# Changing a minibinder against a Providencia HEAT repeat protein

The binder covers a mostly helical surface on a HEAT repeat domain-containing protein from Providencia. Leucines, alanines and other nonpolar residues run through this patch, with charged and polar side chains around it.

Target sequence: MDKTIVTLLTNLTFRINDEVKVAAILALGDYKATIEYQEAIFRIINLCEDPNKEIAVSAINTLRKLSVHFIPN

Starting binder, 84 residues: SPEAKSRLEKRRDMIVEALLRLENAPPKYDNVIVSLLKNLIIAFRGIFKVEEAMARGEEVDPDEVGGVSIPDLLSSVKETIAQI

Computed backbone of the complex, before any changes:
Amino acid sequence: MDKTIVTLLTNLTFRINDEVKVAAILALGDYKATIEYQEAIFRIINLCEDPNKEIAVSAINTLRKLSVHFIPN
Amino acid sequence: SPEAKSRLEKRRDMIVEALLRLENAPPKYDNVIVSLLKNLIIAFRGIFKVEEAMARGEEVDPDEVGGVSIPDLLSSVKETIAQI
Repeated sequence: MDKTIVTLLTNLTFRINDEVKVAAILALGDYKATIEYQEAIFRIINLCEDPNKEIAVSAINTLRKLSVHFIPN
Repeated sequence: SPEAKSRLEKRRDMIVEALLRLENAPPKYDNVIVSLLKNLIIAFRGIFKVEEAMARGEEVDPDEVGGVSIPDLLSSVKETIAQI
């Protein structure tokens, strides 16, 4: 179930509409299981370099949020 | 509780169904997709809070977290997606 949800959300990050990209990135960041799936993490890392700054910032913040769920301070 | 665990699994099933409908929706539905994703963010936070409470051994109502009815939220998502 988790893999299906993470995969489908990751696929939505490939849609051309930048608002859809941002919403999908943020949804991945609020789905705890995302950190377990390398393909999702690599996609988010790639999006950190997106020319659209809203997408890039959303991706950076999402990685930061996911790291908190798995690495206690 | 086995009942709370079963309800969480049903939530994930409803989310999968919604996301499958979004997967190939035409671009004219992009604003609807954004709205539904924002509702899913709220639902995810609710599921996470219930799972944490269950891990602590607390009794929780998996259907209501922070005054939000997760089943109602997901039903609204499904009804909207049915038009796609």

The binder's first helix lies against target I5, L8 and L9, and its second runs from target R15 past V20 and A27 to K32. Every structure and outcome here is computed by a prediction model, and no binding has been measured. Each variant is compared with the template, the best design so far. All changes are in the binder, and target residues are labelled as such.

## E23Y/F48H

E23Y/F48H leaves predicted binding about the same, so the template stays. In helix 1, Y23 keeps the glutamate's contact with target L8, reaches target L12 and makes a backbone hydrogen bond to target R15. In helix 2, H48 rests against target K32 as F48 does. Binder R12 loses its hydrogen bond to target Y31.

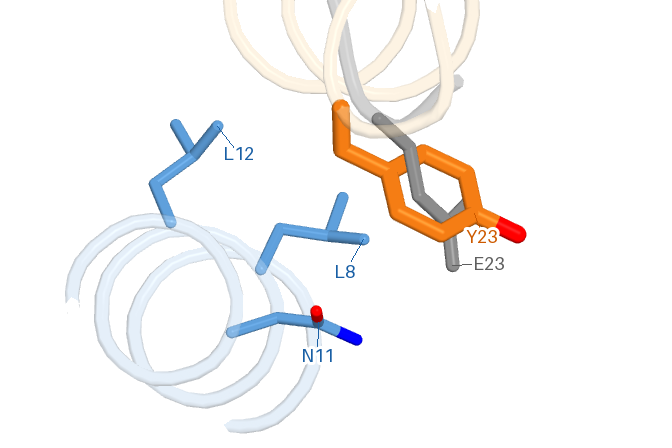
E23Y beside target L8, N11 and L12, with the old side chain gray, the new one orange and target residues blue. Dashes in these pictures mark polar contacts in a single prediction; some don't hold up in repeat predictions, and the text doesn't count them.

## A43V

A43V is a better predicted binder and becomes the template. Neither side chain at this helix 2 position steadily touches the target, so the effect is presumably indirect. Along helix 1, L20 gains target T4, and E23 gains a hydrogen bond to target N11 and a backbone one to target R15. Binder R12 lets go of target M1, D2 and Y31.

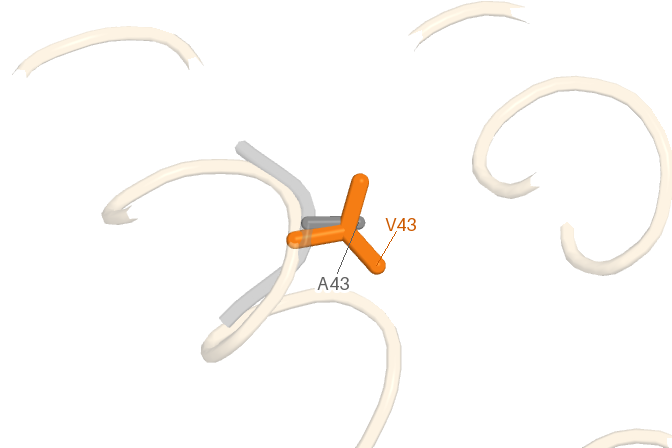
A43V, with no target residue near enough to draw.

## P26I/I33E

P26I/I33E comes out far behind in the prediction and is dropped. Loop residue 26 loses its backbone hydrogen bond to target R15. In helix 2, I33 nestles against target L12, R15 and V20, whereas E33 finds no lasting partner, and the binder shifts. A charge probably suits this largely nonpolar spot badly, though removing the rigid proline may also matter.

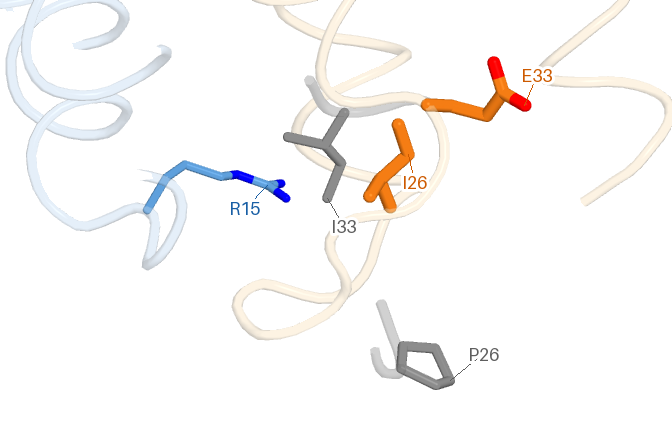
P26I/I33E near target R15, with the old binder laid onto the new pose.

## V43A/F44M

V43A/F44M is expected to be a much weaker binder and is not kept. The F44 ring in helix 2 spans target L9, A27, D30 and Y31, while flexible methionine meets target I5 and Y31. The ring may fill this space better, but the variant also undoes the helpful A43V, so the loss cannot be assigned to F44M alone.

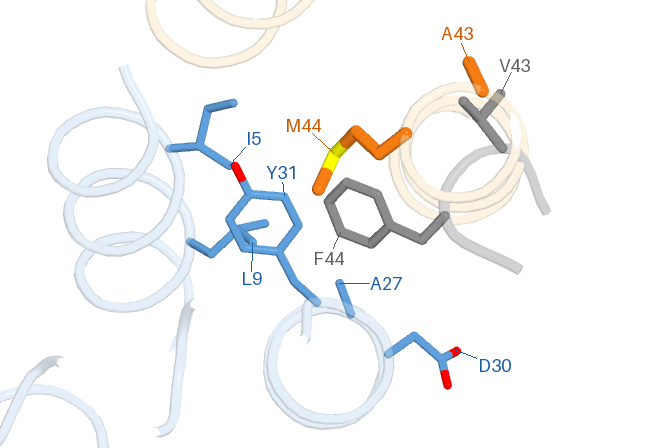
V43A/F44M with target I5, L9, A27, D30 and Y31.

## I33Q/I41V

I33Q/I41V is predicted to diminish binding sharply, and the template stands. Q33 hydrogen-bonds to target R15 but gives up isoleucine's packing with target L12 and V20. Further along helix 2, the shorter V41 keeps target A27 and exchanges target L26 for D30. Either loss of nonpolar contact could be responsible.

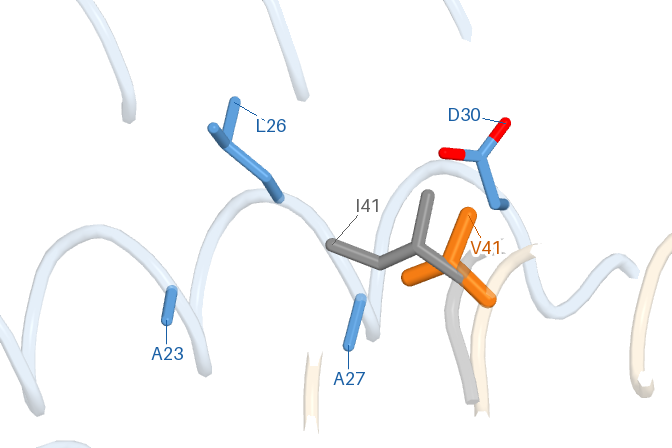
I41V among target A23, L26, A27 and D30.

## L37R/R45I

L37R/R45I is a far poorer predicted binder and is discarded. In the template's second helix, L37 sits against target L12, A23 and A24, and R45 forms a salt bridge with target D30. The variant cannot be placed reliably, so its contacts are unknown. Burying arginine among nonpolar residues is a plausible cost, as is removing the salt bridge.

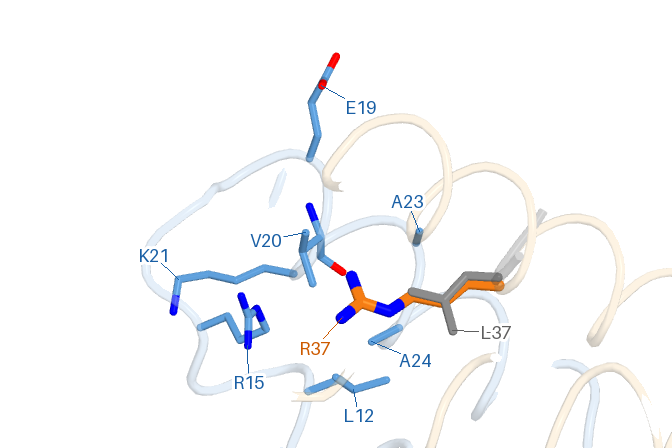
L37R laid onto the earlier design's pose, near target residues including L12, V20, A23 and A24.

## K5L/N39L

K5L/N39L is predicted to boost binding, and both changes enter the template. Position 5 in helix 1 and position 39 in helix 2 have no persistent target contact before or after. Leucine favors helices and might steady the binder, but the contacts do not explain the gain.

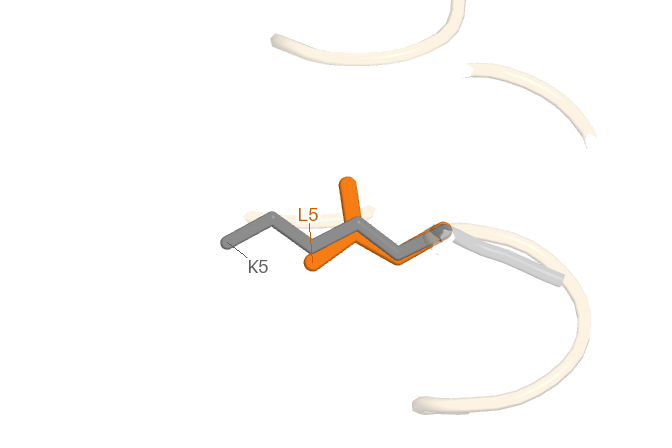
K5L, with no target residue within drawing distance.

## L19E

L19E is expected to hurt badly, so leucine stays. In helix 1, L19 leans on target L8, while E19 lies against target I5, L8 and L9. Having more neighbors is probably no help when they are hydrophobic and cannot replace the water around a carboxylate. Binder L20 also loses target T4, and binder I33 loses target L12.

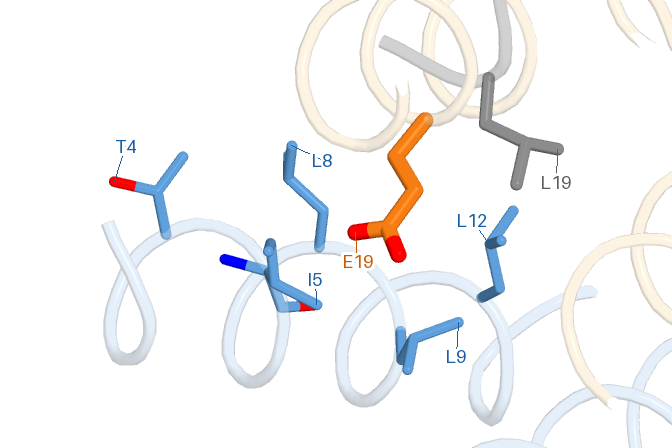
L19E facing target T4, I5, L8, L9 and L12.

## P27W/R45N

With P27W/R45N, the design comes out behind in the prediction, and neither change is kept. At the start of helix 2, proline and tryptophan alike only graze target R15. N45 replaces the salt bridge to target D30 with a hydrogen bond. That trade may cost more than is gained by removing a positive charge near target K65, although P27W could contribute.

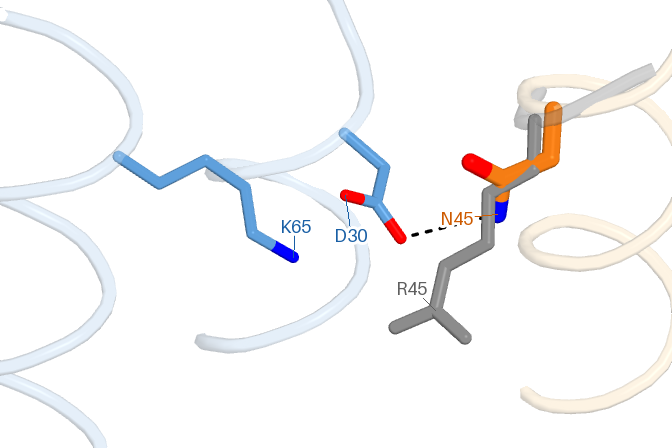
R45N with target D30 and K65.

## N31P/F44I

N31P/F44I is a poorer predicted binder and is set aside. N31 brushes target E19, whereas P31 has no steady contact. I44 retains target D30 and Y31 but misses target L9 and A27. Both the shorter reach and a proline that could distort helix 2 are reasonable explanations.

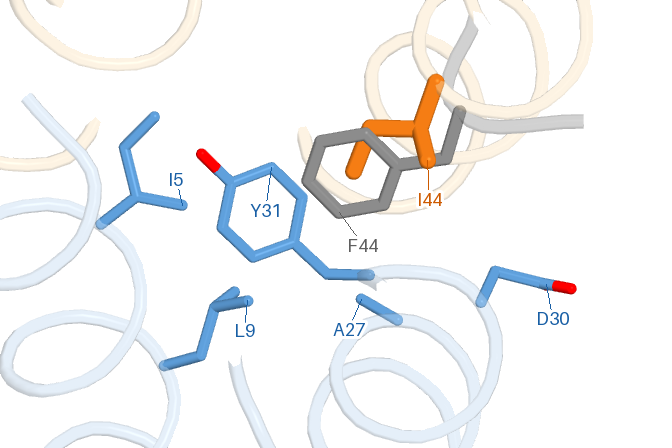
F44I with target I5, L9, A27, D30 and Y31.

## L19F/E23V

L19F/E23V is expected to be a weaker binder and is not carried forward. F19 reaches target L12 as well as L8, but binder L20 comes away from target T4 and L8. V23 loses the glutamate's packing with target L8 and its hydrogen bonds to target N11 and R15. This variant cannot separate the two effects.

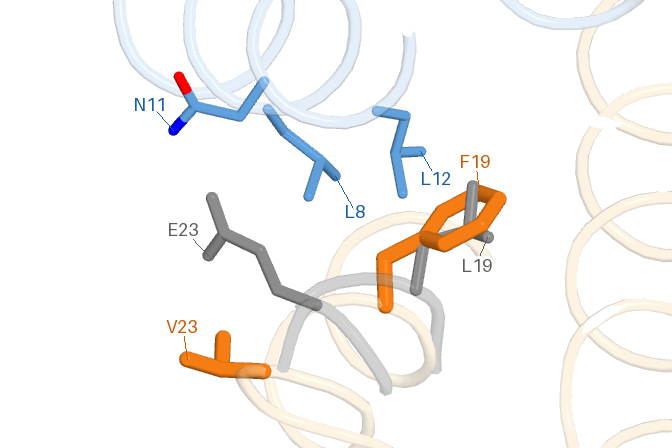
L19F/E23V next to target L8, N11 and L12.

## D13K/L20M

D13K/L20M comes out about level in the prediction, leaving the template as it is. In helix 1, D13 only skims target M1, and K13 has no stable contact. M20 covers target T4 and L8 just as leucine does, consistent with one nonpolar side chain standing in for another.

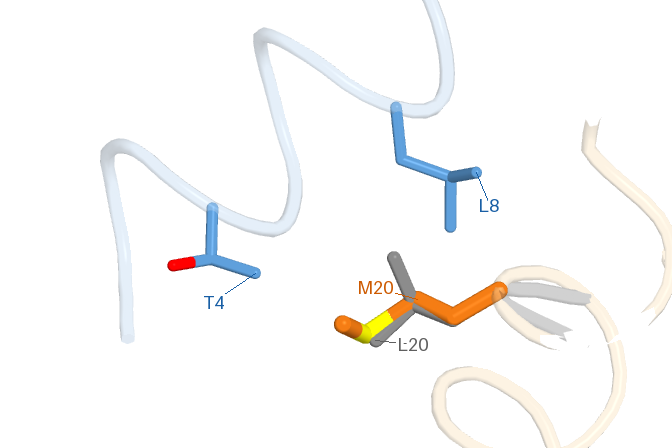
L20M against target T4 and L8.

## R11I/F48S

R11I/F48S comes out ahead in the prediction and becomes the template. Position 11 in helix 1 has no steady target contact in either form. F48, which in the outgoing template lies against target H69, gives way to a small polar serine that just brushes target K32. The ring seems dispensable, but the contacts do not reveal which change helps or why.

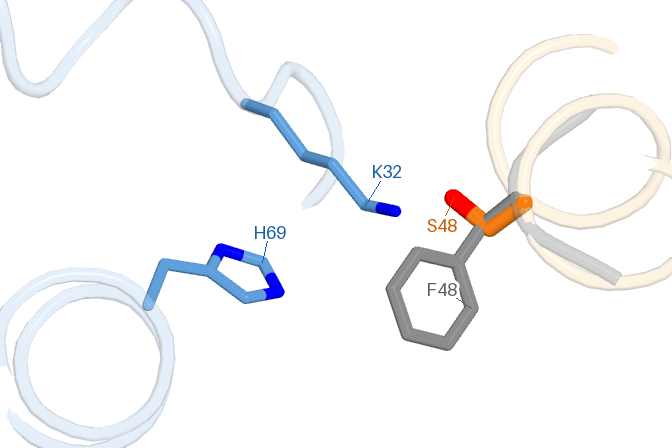
F48S with target K32 and H69.

## V16I/E23T

V16I/E23T makes little difference to predicted binding and is not adopted. In helix 1, the larger I16 adds target L8 to valine's contact with target I5. T23 loses the hydrogen bonds to target N11 and R15 and hardly reaches target L8. Either those bonds matter little or the added packing offsets them.

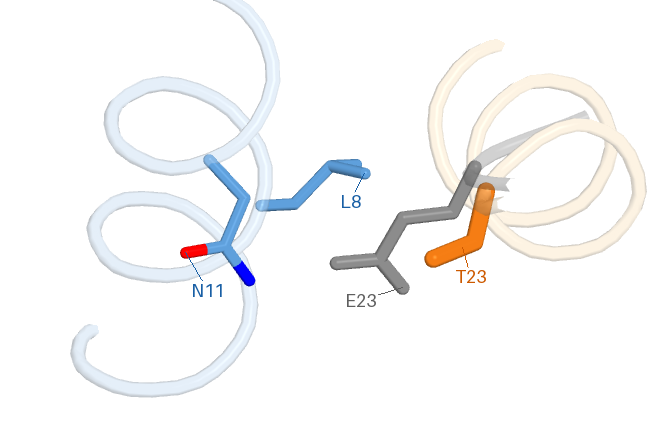
E23T near target L8 and N11.

## K38R/E51D

K38R/E51D is expected neither to help nor to hurt, so the template holds. In helix 2, R38 turns lysine's glancing contact with target E19 into a salt bridge, while the shorter D51 loses the bridge to target K32. The effects may cancel, or both may be small.

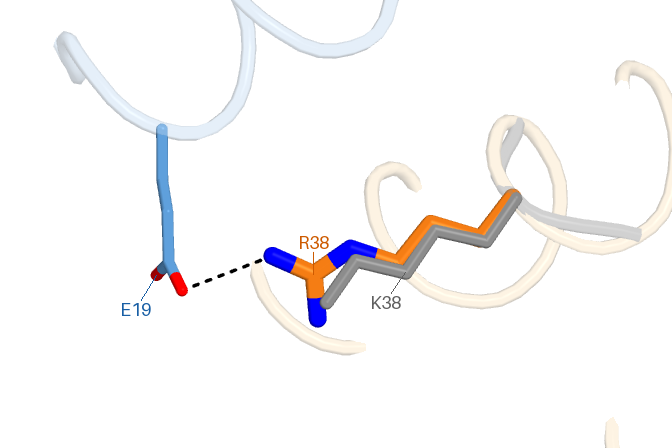
K38R beside target E19.

## S69N/T80I

Predicted binding is essentially unchanged by S69N/T80I, which is not retained. Position 69 lies in a loop and position 80 in helix 3, and neither engages the target before or after.

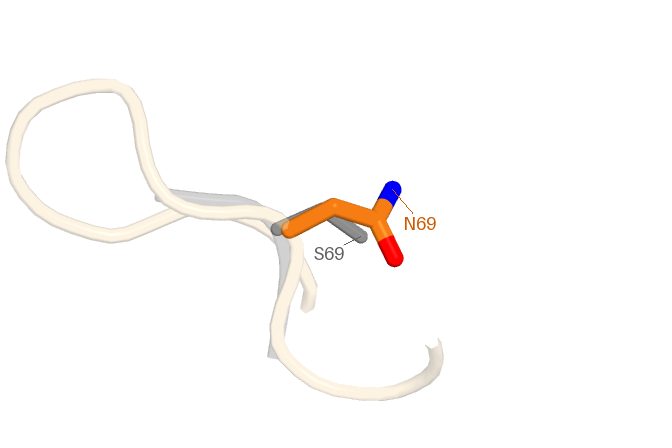
S69N, with no target residue close enough to show.

## L19Y

L19Y is predicted to diminish binding, and the template keeps leucine. Tyrosine adds target L12 to the contact with target L8, but binder L20 loses target T4 and L8, and binder E23 also leaves target L8. The echo of L19F/E23V suggests that a ring here props helix 1 away from the surface.

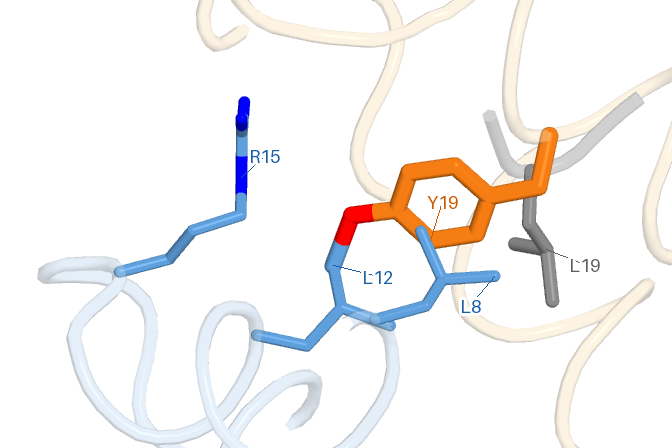
L19Y with target L8, L12 and R15.

## V32T/K78E

V32T/K78E roughly ties with the template in the prediction and is left out. The changes add a hydroxyl in helix 2 and reverse a charge in helix 3, at positions where neither old nor new side chains hold on to the target.

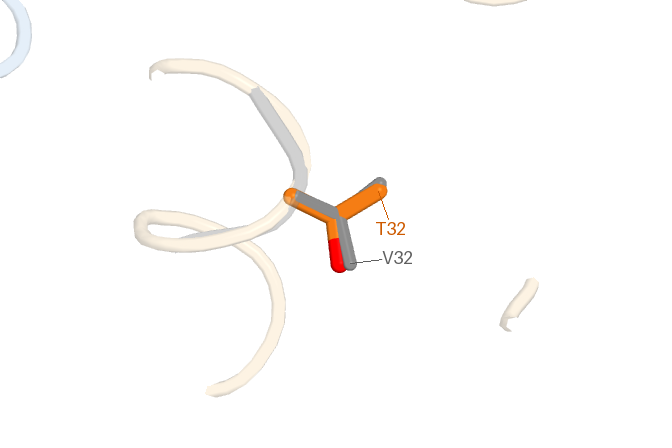
V32T, with no target residue near enough to appear.

## The final design: K5L/R11I/N39L/A43V/F48S

The best design combines A43V, K5L/N39L and R11I/F48S. It is expected to be a much stronger binder than the start, and its interface is modelled with confidence.

Final sequence: SPEALSRLEKIRDMIVEALLRLENAPPKYDNVIVSLLKLLIIVFRGISKVEEAMARGEEVDPDEVGGVSIPDLLSSVKETIAQI

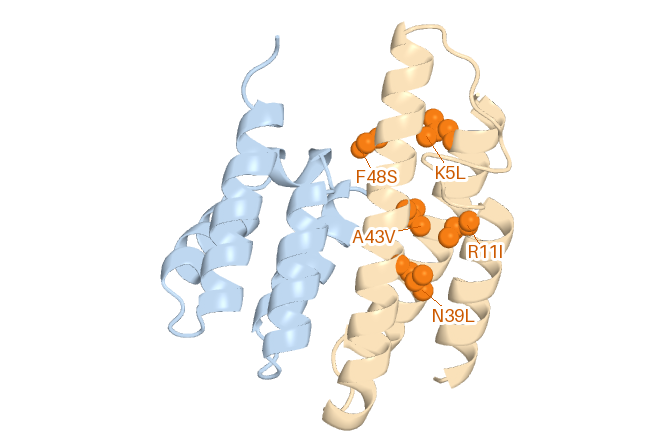
The final complex, with the target pale blue, the binder pale orange and side chains that differ from the start as orange spheres.

## What this target wants from a binder

The predictions favor a nonpolar face built from two helices. Binder V16, L19 and L20 cover target T4, I5 and L8. Position 19 does better with leucine than with glutamate or tyrosine, while I16 and M20 appear tolerated in the pairs tried. In helix 2, the favored designs keep aliphatic I33, V34, L37 and I41 and aromatic F44, although the evidence comes from paired changes and V34 is untested.

Around this face, binder D30 pairs with target R15, binder R45 with target D30, and binder E51 with target K32, while the loop at A25 and P26 makes backbone hydrogen bonds to target R15. Arginine at 45 seems worth keeping, whereas positions 23, 48 and 51 look more forgiving.

The predictions argue against charged or polar residues in the nonpolar face, rings at 19 and smaller side chains at 41 and 44. The predicted gains come from variants that leave this face intact and change positions beside it or away from the target.